# Design review: a nanobody against the maturation factor HypA

The target is the hydrogenase maturation factor HypA from Thermoplasmata, possibly one domain of it, and the binder is a nanobody of 116 residues.

Target sequence: MHEFSVMSQIIDGLIEESKKWNAVKVEEVFLDLGDFTMLGEEQLKFSYEILSKDTILQGSTLTINHVKGTIECDCGFKGEMSPSEDSPHRIVPILECPKCRGPARIVNGRECTIKNLRLVVPDV

Starting binder sequence: QVQLQESGGGLVQAGGSLRLSCAASGNIDSNYAVGWYRQAPGKEREFVAGIFESDTYPADSVKGRFTISRDNAKNTVYLQMNSLKPEDTAVYYCAAFDIRSGNGYWGQGTQVTVSS

Modelled complex:
Amino acid sequence: MHEFSVMSQIIDGLIEESKKWNAVKVEEVFLDLGDFTMLGEEQLKFSYEILSKDTILQGSTLTINHVKGTIECDCGFKGEMSPSEDSPHRIVPILECPKCRGPARIVNGRECTIKNLRLVVPDV
Amino acid sequence: QVQLQESGGGLVQAGGSLRLSCAASGNIDSNYAVGWYRQAPGKEREFVAGIFESDTYPADSVKGRFTISRDNAKNTVYLQMNSLKPEDTAVYYCAAFDIRSGNGYWGQGTQVTVSS
């Protein structure tokens, strides 16, 4: 569902990037995935396997690097936070500071970005 | 157009088994990826297992306990759930995704409750 839509957009971008390099093969794709994206790694890998078929990406490996969610607060707290227990609230996605229970700001953990590609390009 | 209907949910004791069925009203041929998902109260919907062609993709949390399979003659996908735990309690959804169009179709869900 959501992961399929996200992966479809990523796949399209990967194909376009591979065309820019005239790649003949894609070997490996490195994705940074933040804790606060709420995206499932296994579901992303499932969608990657399916959506990469019959493209230049077929047979490539998707490697997911987890980016820990970190927050800071005006009270001076800075630290890691698990979204599974302190997930954004129902209407407003504001995390609570574990120290003062005030609103916290996300510093890291929103990533869903291609970090690196391993391509095979033709020799001239 | 595809319509999906889940069945086979219910109440079961920990350690027990259930088999969920996802019957499709439209043709779910080799161009469809089918997945099982679950959502516990107050939690996000999470991936449980997927099948595409002859390949299966179970989530780590259920690997070795749950098996997804397909019967093309009956146009049905199954989820065999063994060694059930209270944390498996959720509404289970079937979804089919047409890989050509990217269109997805969802069932209404079936409740699975595992008591200790």

Residues are numbered sequentially along each chain as shown, so the nanobody numbers are not those of a standard antibody scheme. HypA proteins help deliver nickel to hydrogenase enzymes.

## The site

The site spans two helical stretches of the target and nearby loops. One helix offers F4, S5 and S8, with M1 just before it. The other offers E42, Q43, F46, E49, I50 and L51, followed by K53 and D54 in a loop. P88 and I91 lie in another loop. The surface is therefore mixed: greasy side chains at M1, F4, F46, I50 and L51, acids at E42, E49 and D54, and one base at K53.

No binding was measured for anything below; structures and outcomes alike are computed. Each trial edits the incumbent, the best design so far, and is compared with it.

## The three CDR loops

Trial 1 makes the edit I99L in the binder's CDR3. Our model estimated that I99L diminished binding, so the starting design remains the incumbent. The edit exchanges one greasy side chain for another of the same size but different branching. Neither version has a pose the model is sure of, so there are no dependable contacts to explain the drop.

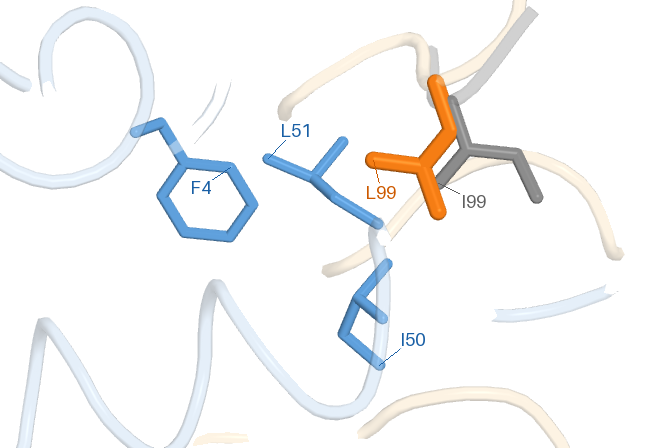
Close-up of I99L in the binder, old side chain gray and new one orange, with target residues F4, I50 and L51 in blue. Each close-up shows one of several predicted models, with close polar atoms joined by dashes; only those that persist from model to model count as bonds in the text.

Trial 2 pairs F52M in CDR2 with F97L in CDR3. With both edits, the binder may well bind the target less avidly, by the model's prediction, and they are dropped. Each replaces an aromatic ring with a flexible or branched greasy chain. Losing the rings may matter, but the binding mode is uncertain before and after, and the two edits cannot be told apart.

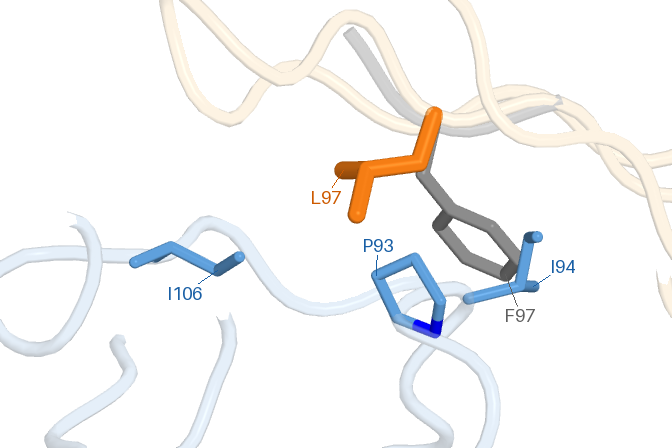
Close-up of F97L, with the old binder laid onto the new pose and target residues P93, I94 and I106 shown.

Trial 3 pairs A33S in CDR1 with Y57F in CDR2. The predicted consequence is weakened binding, and the incumbent stands. A33S adds a small hydroxyl, while Y57F removes one and keeps the ring. Again the model commits to no placement for either design, so the contacts leave the result unexplained.

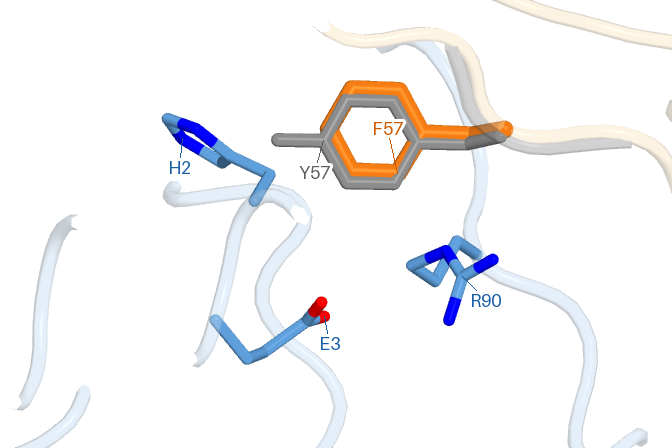
Close-up of Y57F, with the old binder laid onto the new pose and target residues H2, E3 and R90 shown.

## CDR2 position 57 and CDR3 position 97

Trial 4 pairs Y57W in CDR2 with F97Y in CDR3. The double variant showed improved predicted binding to the target and becomes the incumbent. A confident pose now appears: the binder's W57 lies against F46, E49 and I50 of the target, and its Y97 against M1 and F4. A plausible reason is that large aromatic side chains suit these greasy patches, with tyrosine also keeping a polar hydroxyl. The edits came together, so neither can be credited alone.

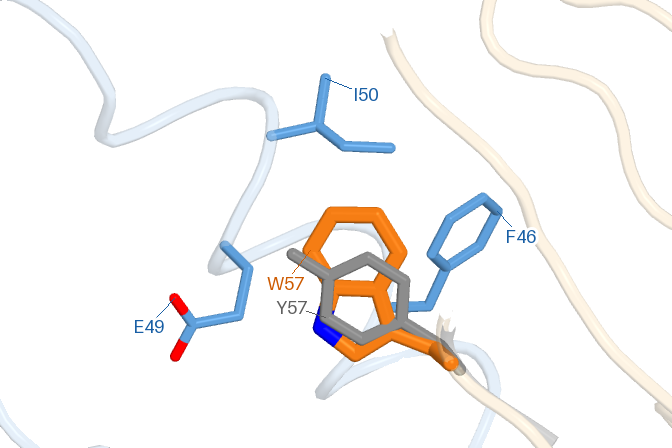
Close-up of Y57W on the binder, with target residues F46, E49 and I50.

## The middle of CDR2 and its flanks

Trial 5 pairs P58L in CDR2 with I99M in CDR3. Binding to the target under this pair is predicted to be severely impaired, so both edits are discarded. In the incumbent, P58 only grazes the target's E42, and I99 makes light contact with I50 and L51. In the variant the confident pose is gone. Such slight contacts do not account for so large a drop, and the two edits are not separated.

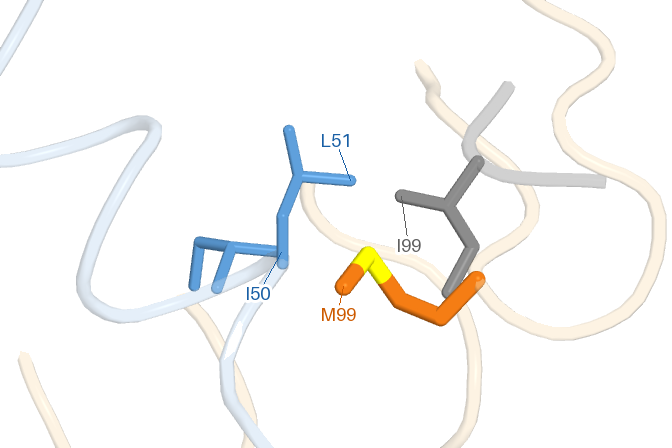
Close-up of I99M on the binder, with target residues I50 and L51.

Trial 6 pairs I51A with A59Y, both in CDR2. Our model estimated that the pair greatly diminished binding, and the incumbent is kept. I51 had brushed the target's F46 and A59 had brushed E42; afterwards neither position has a reliable contact. One edit removes greasy bulk and the other adds a large ring, so either change of size could be disruptive.

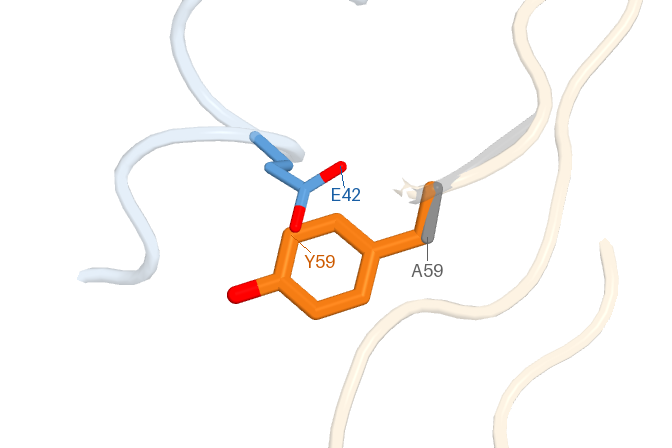
Close-up of A59Y, with the variant laid onto the earlier design's pose and target residue E42 shown.

Trial 7 makes I51V alone. With I51V, the binder may well bind the target less avidly, again as a prediction, and isoleucine stays. Valine is the same kind of side chain, one carbon shorter, yet the light touch on F46 and the confident pose both disappear. Position 51 seems sensitive to lost bulk, though its direct contact is too small to explain why.

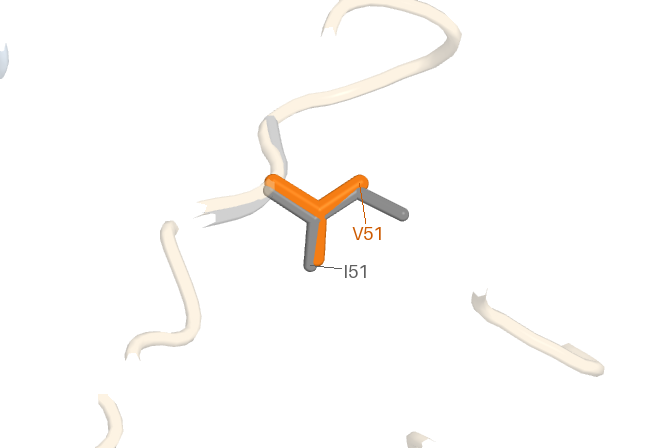
Close-up of I51V on the binder, with no target residue close enough to be drawn.

## CDR3 position 104

Trial 8 makes G104E, late in CDR3. The predicted consequence of G104E is strengthened binding, and the edit is carried forward. The glycine has no side chain and no steady contact with the target. The glutamate's side chain hydrogen-bonds to the backbone of the target's M1 and also lies against that residue, while the binder's Y97 gives up its own contact with M1 and keeps F4. The likely gain is a polar group where there was none.

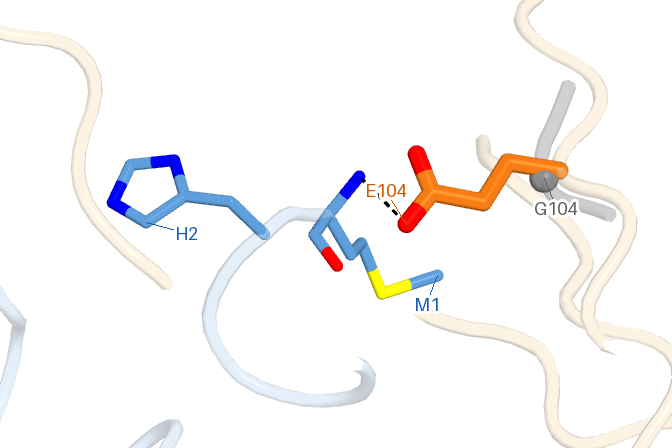
Close-up of G104E on the binder, with target residues M1 and H2.

## CDR2 and CDR3 side by side

Trial 9 makes F52V in CDR2. The F52V variant showed much reduced predicted binding to the target, and phenylalanine is retained. F52 covers I50 and K53 of the target; V52 reaches only I50. The salt bridge between the binder's E53 and the target's K53 is also lost. New contacts from A33 to F46 and from I99 to I50 do not appear to compensate, probably because valine offers much less surface than an aromatic ring.

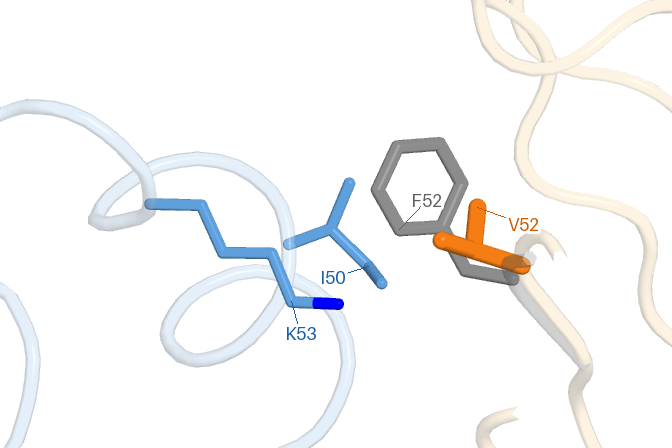
Close-up of F52V on the binder, with target residues I50 and K53.

Trial 10 pairs A59T in CDR2 with Y97T in CDR3. Binding to the target under this pair is predicted to be impaired, and neither edit is kept. T59 makes fuller contact with E42 than A59 did, and T97 still meets F4 as Y97 had. But the whole pose shifts: D60 of the binder loses both its packing against E42 and a hydrogen bond from its own backbone to that residue. A33 trades I50 for F46, and I99 gains F4. Losing the tyrosine ring may hurt, but the pairing leaves that unproven.

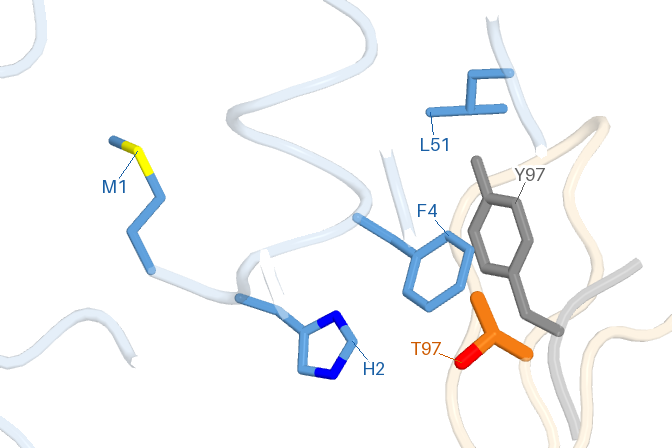
Close-up of Y97T on the binder, with target residues M1, H2, F4 and L51.

Trial 11 makes I99K in CDR3. Our model estimated that I99K boosted binding, and lysine enters the incumbent. I99 had only skimmed I50 and L51. K99 lies firmly against both, and its side chain hydrogen-bonds to the backbone of I50 and K53, while Y97 gains contact with L51. Lysine probably suits the spot because it joins a long greasy chain to a polar end; leucine and methionine, tried here earlier, lack that end.

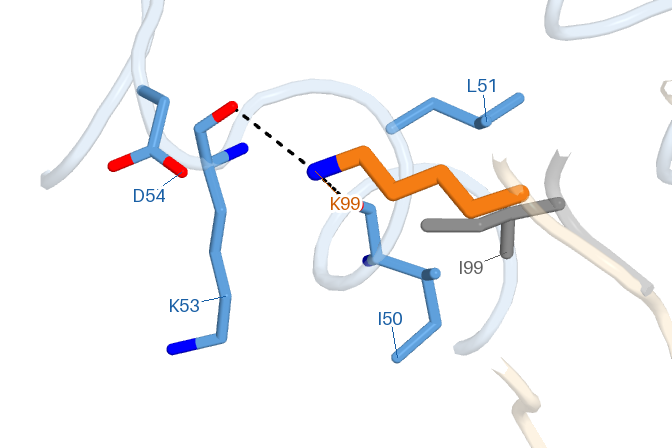
Close-up of I99K on the binder, with target residues I50, L51, K53 and D54.

Trial 12 pairs K99S with E104D, both in CDR3. With the two edits, the binder may well bind the target far less avidly, according to the model, and both are rejected. S99 loses the hydrogen bonds and most of the packing, keeping a faint touch on I50. D104 does hydrogen-bond to the backbone of M1, where the incumbent's E104 now only lightly meets M1 and F4. Elsewhere, the binder's D55 loses its salt bridge with the target's K53, and W57 loses I50. Serine is probably too short to replace lysine, but the share owed to E104D is unknown.

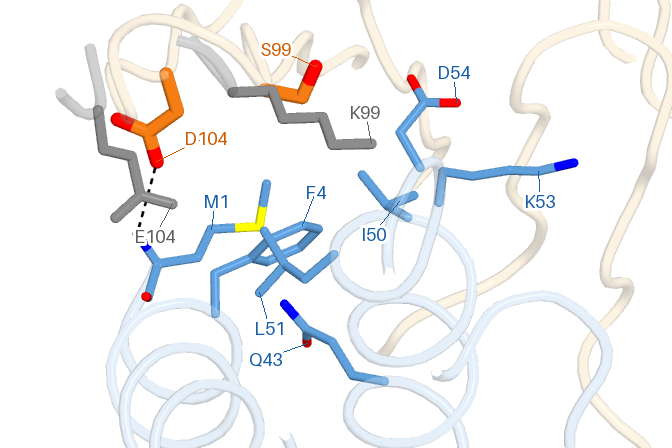
Close-up of K99S and E104D on the binder, with target residues M1, F4, Q43, I50, L51, K53 and D54.

## CDR2 positions 51 and 52, then CDR3 position 104

Trial 13 pairs I51P with F52Y in CDR2. The predicted consequence is weakened binding, so the incumbent is unchanged. P51 lightly touches F46 and I50. Y52 hydrogen-bonds to E49 and packs against E49 and I50, but no longer covers K53. The pose moves, bringing A33 to F4 at the cost of the D55 salt bridge with K53, the W57 contact with I50 and the K99 hydrogen bond to the backbone of I50. The added hydroxyl's one new bond seems a poor exchange for these losses, though the blame cannot be divided.

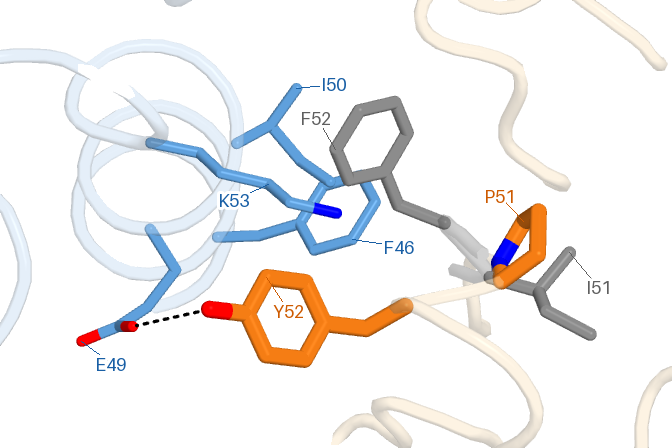
Close-up of F52Y and I51P on the binder, with target residues F46, E49, I50 and K53.

Trial 14 makes E104I alone. The E104I variant showed much reduced predicted binding to the target, and glutamate remains. I104 actually packs more fully on M1 than E104 did, but the D55 salt bridge with K53 and the W57 contact with I50 vanish. Greasy contact with M1 is evidently not enough in the model; perhaps the position favors a charged, polar side chain. The contacts do not show why the distant losses follow.

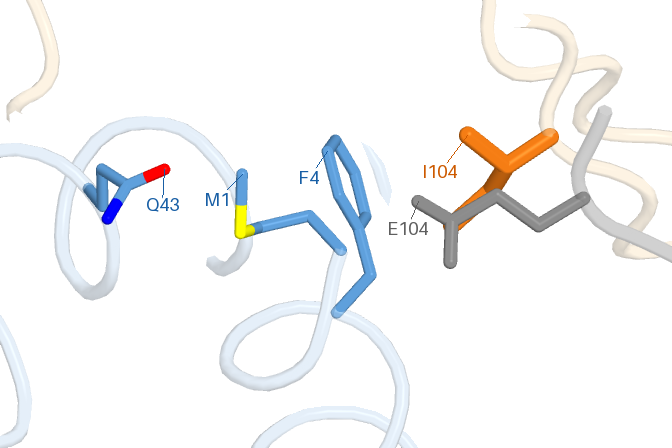
Close-up of E104I on the binder, with target residues M1, F4 and Q43.

## The CDR2 edge

Trial 15 makes W57F. Binding to the target under W57F is predicted to be about the same, and the incumbent keeps its tryptophan. F57 still packs against F46 and E49 but gives up I50. An aromatic ring may be what counts most here, with tryptophan's extra size adding little.

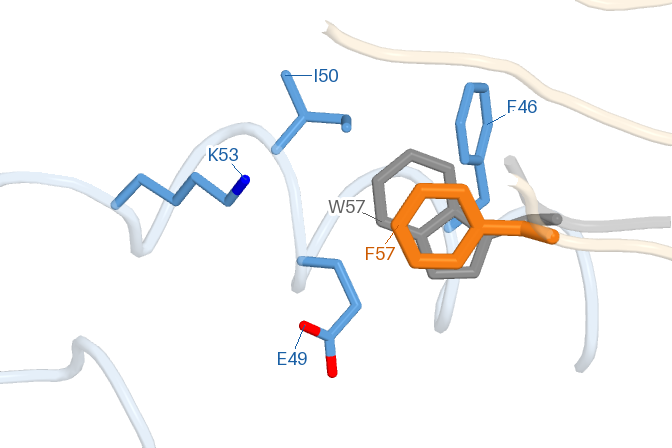
Close-up of W57F on the binder, with target residues F46, E49, I50 and K53.

Trial 16 pairs G50L with D55E in CDR2. Our model estimated that the pair boosted binding, and both edits join the incumbent. G50 had barely met F46; L50 packs on F4 and F46, a sensible match of greasy side chains. E55, in contrast, loses D55's salt bridge with K53 and sits near the like-charged E49. A33 swaps I50 for F4 and Y97 regains M1, while the framework residues Y37 and F47 lose Q43 and E42 respectively. The contacts point to L50 as the likelier source of the gain, but no trial separates the two.

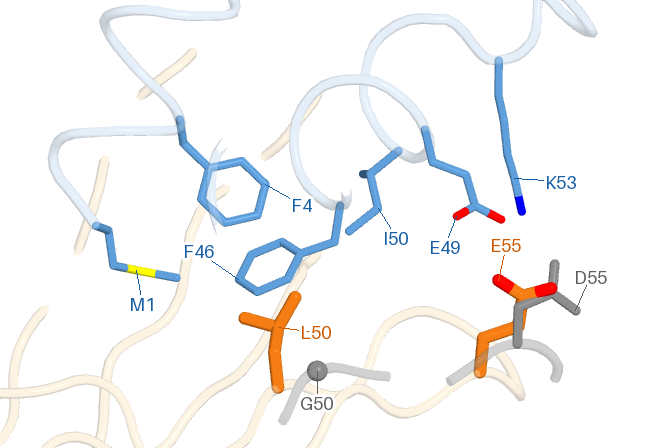
Close-up of G50L and D55E on the binder, with target residues M1, F4, F46, E49, I50 and K53.

## The centre of CDR3

Trial 17 makes Y97R. With Y97R, the binder may well bind the target far less avidly, the model predicts, and tyrosine stays. Y97 packs on M1 and F4; with R97 the confident pose is lost. A charged side chain is probably a poor substitute for an aromatic one against this greasy pair.

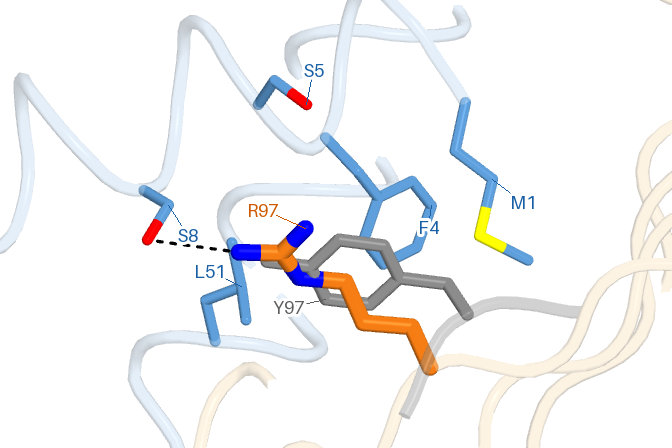
Close-up of Y97R on the binder, with target residues M1, F4, S5, S8 and L51.

The overall best is therefore the design from trial 16, carrying G50L, D55E, Y57W, F97Y, I99K and G104E. Its predicted binding is far better than the starting design's, and its modelled pose is confident.

Final binder sequence: QVQLQESGGGLVQAGGSLRLSCAASGNIDSNYAVGWYRQAPGKEREFVALIFESETWPADSVKGRFTISRDNAKNTVYLQMNSLKPEDTAVYYCAAYDKRSGNEYWGQGTQVTVSS

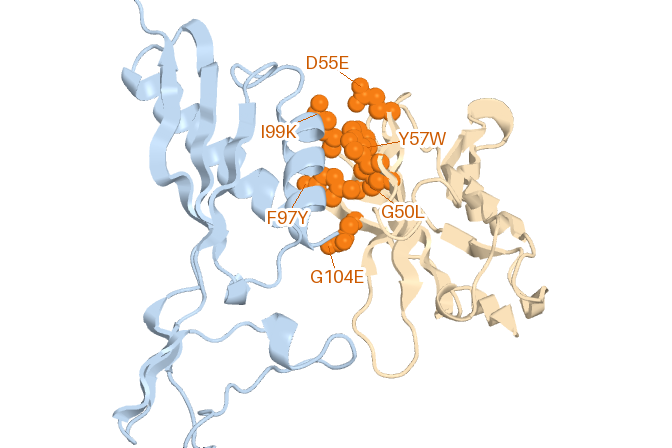
The whole final complex, with the target pale blue, the binder pale orange, and the side chains that differ from the start as orange spheres.

## What HypA wants from a binder

The predictions favor a binder that covers the greasy surface of both helices and adds polar contacts at its margins. In CDR2, position 52 favors phenylalanine over I50 and K53: valine alone is much worse, and methionine and tyrosine fared badly in pairs. Position 57 favors a large aromatic against F46, with tryptophan and phenylalanine nearly equal in the one clean comparison. Position 50 looks suited to leucine against F4 and F46, pending a test without D55E. Position 51 is best left as isoleucine, since even valine costs predicted binding.

In CDR3, position 97 favors tyrosine against M1 and F4, and arginine there is to be avoided. Position 99 wants length with a polar end, as lysine provides. Position 104 favors glutamate over glycine or isoleucine; aspartate was tried only alongside K99S.

Charge deserves care. The binder's E53 forms a salt bridge with the target's K53 in the final model, which favors keeping an acid there. E55 near E49 and D60 near E42 place like charges close together, so they are natural places to look next. Testing D55 with L50 in place would show whether the lost salt bridge is worth recovering.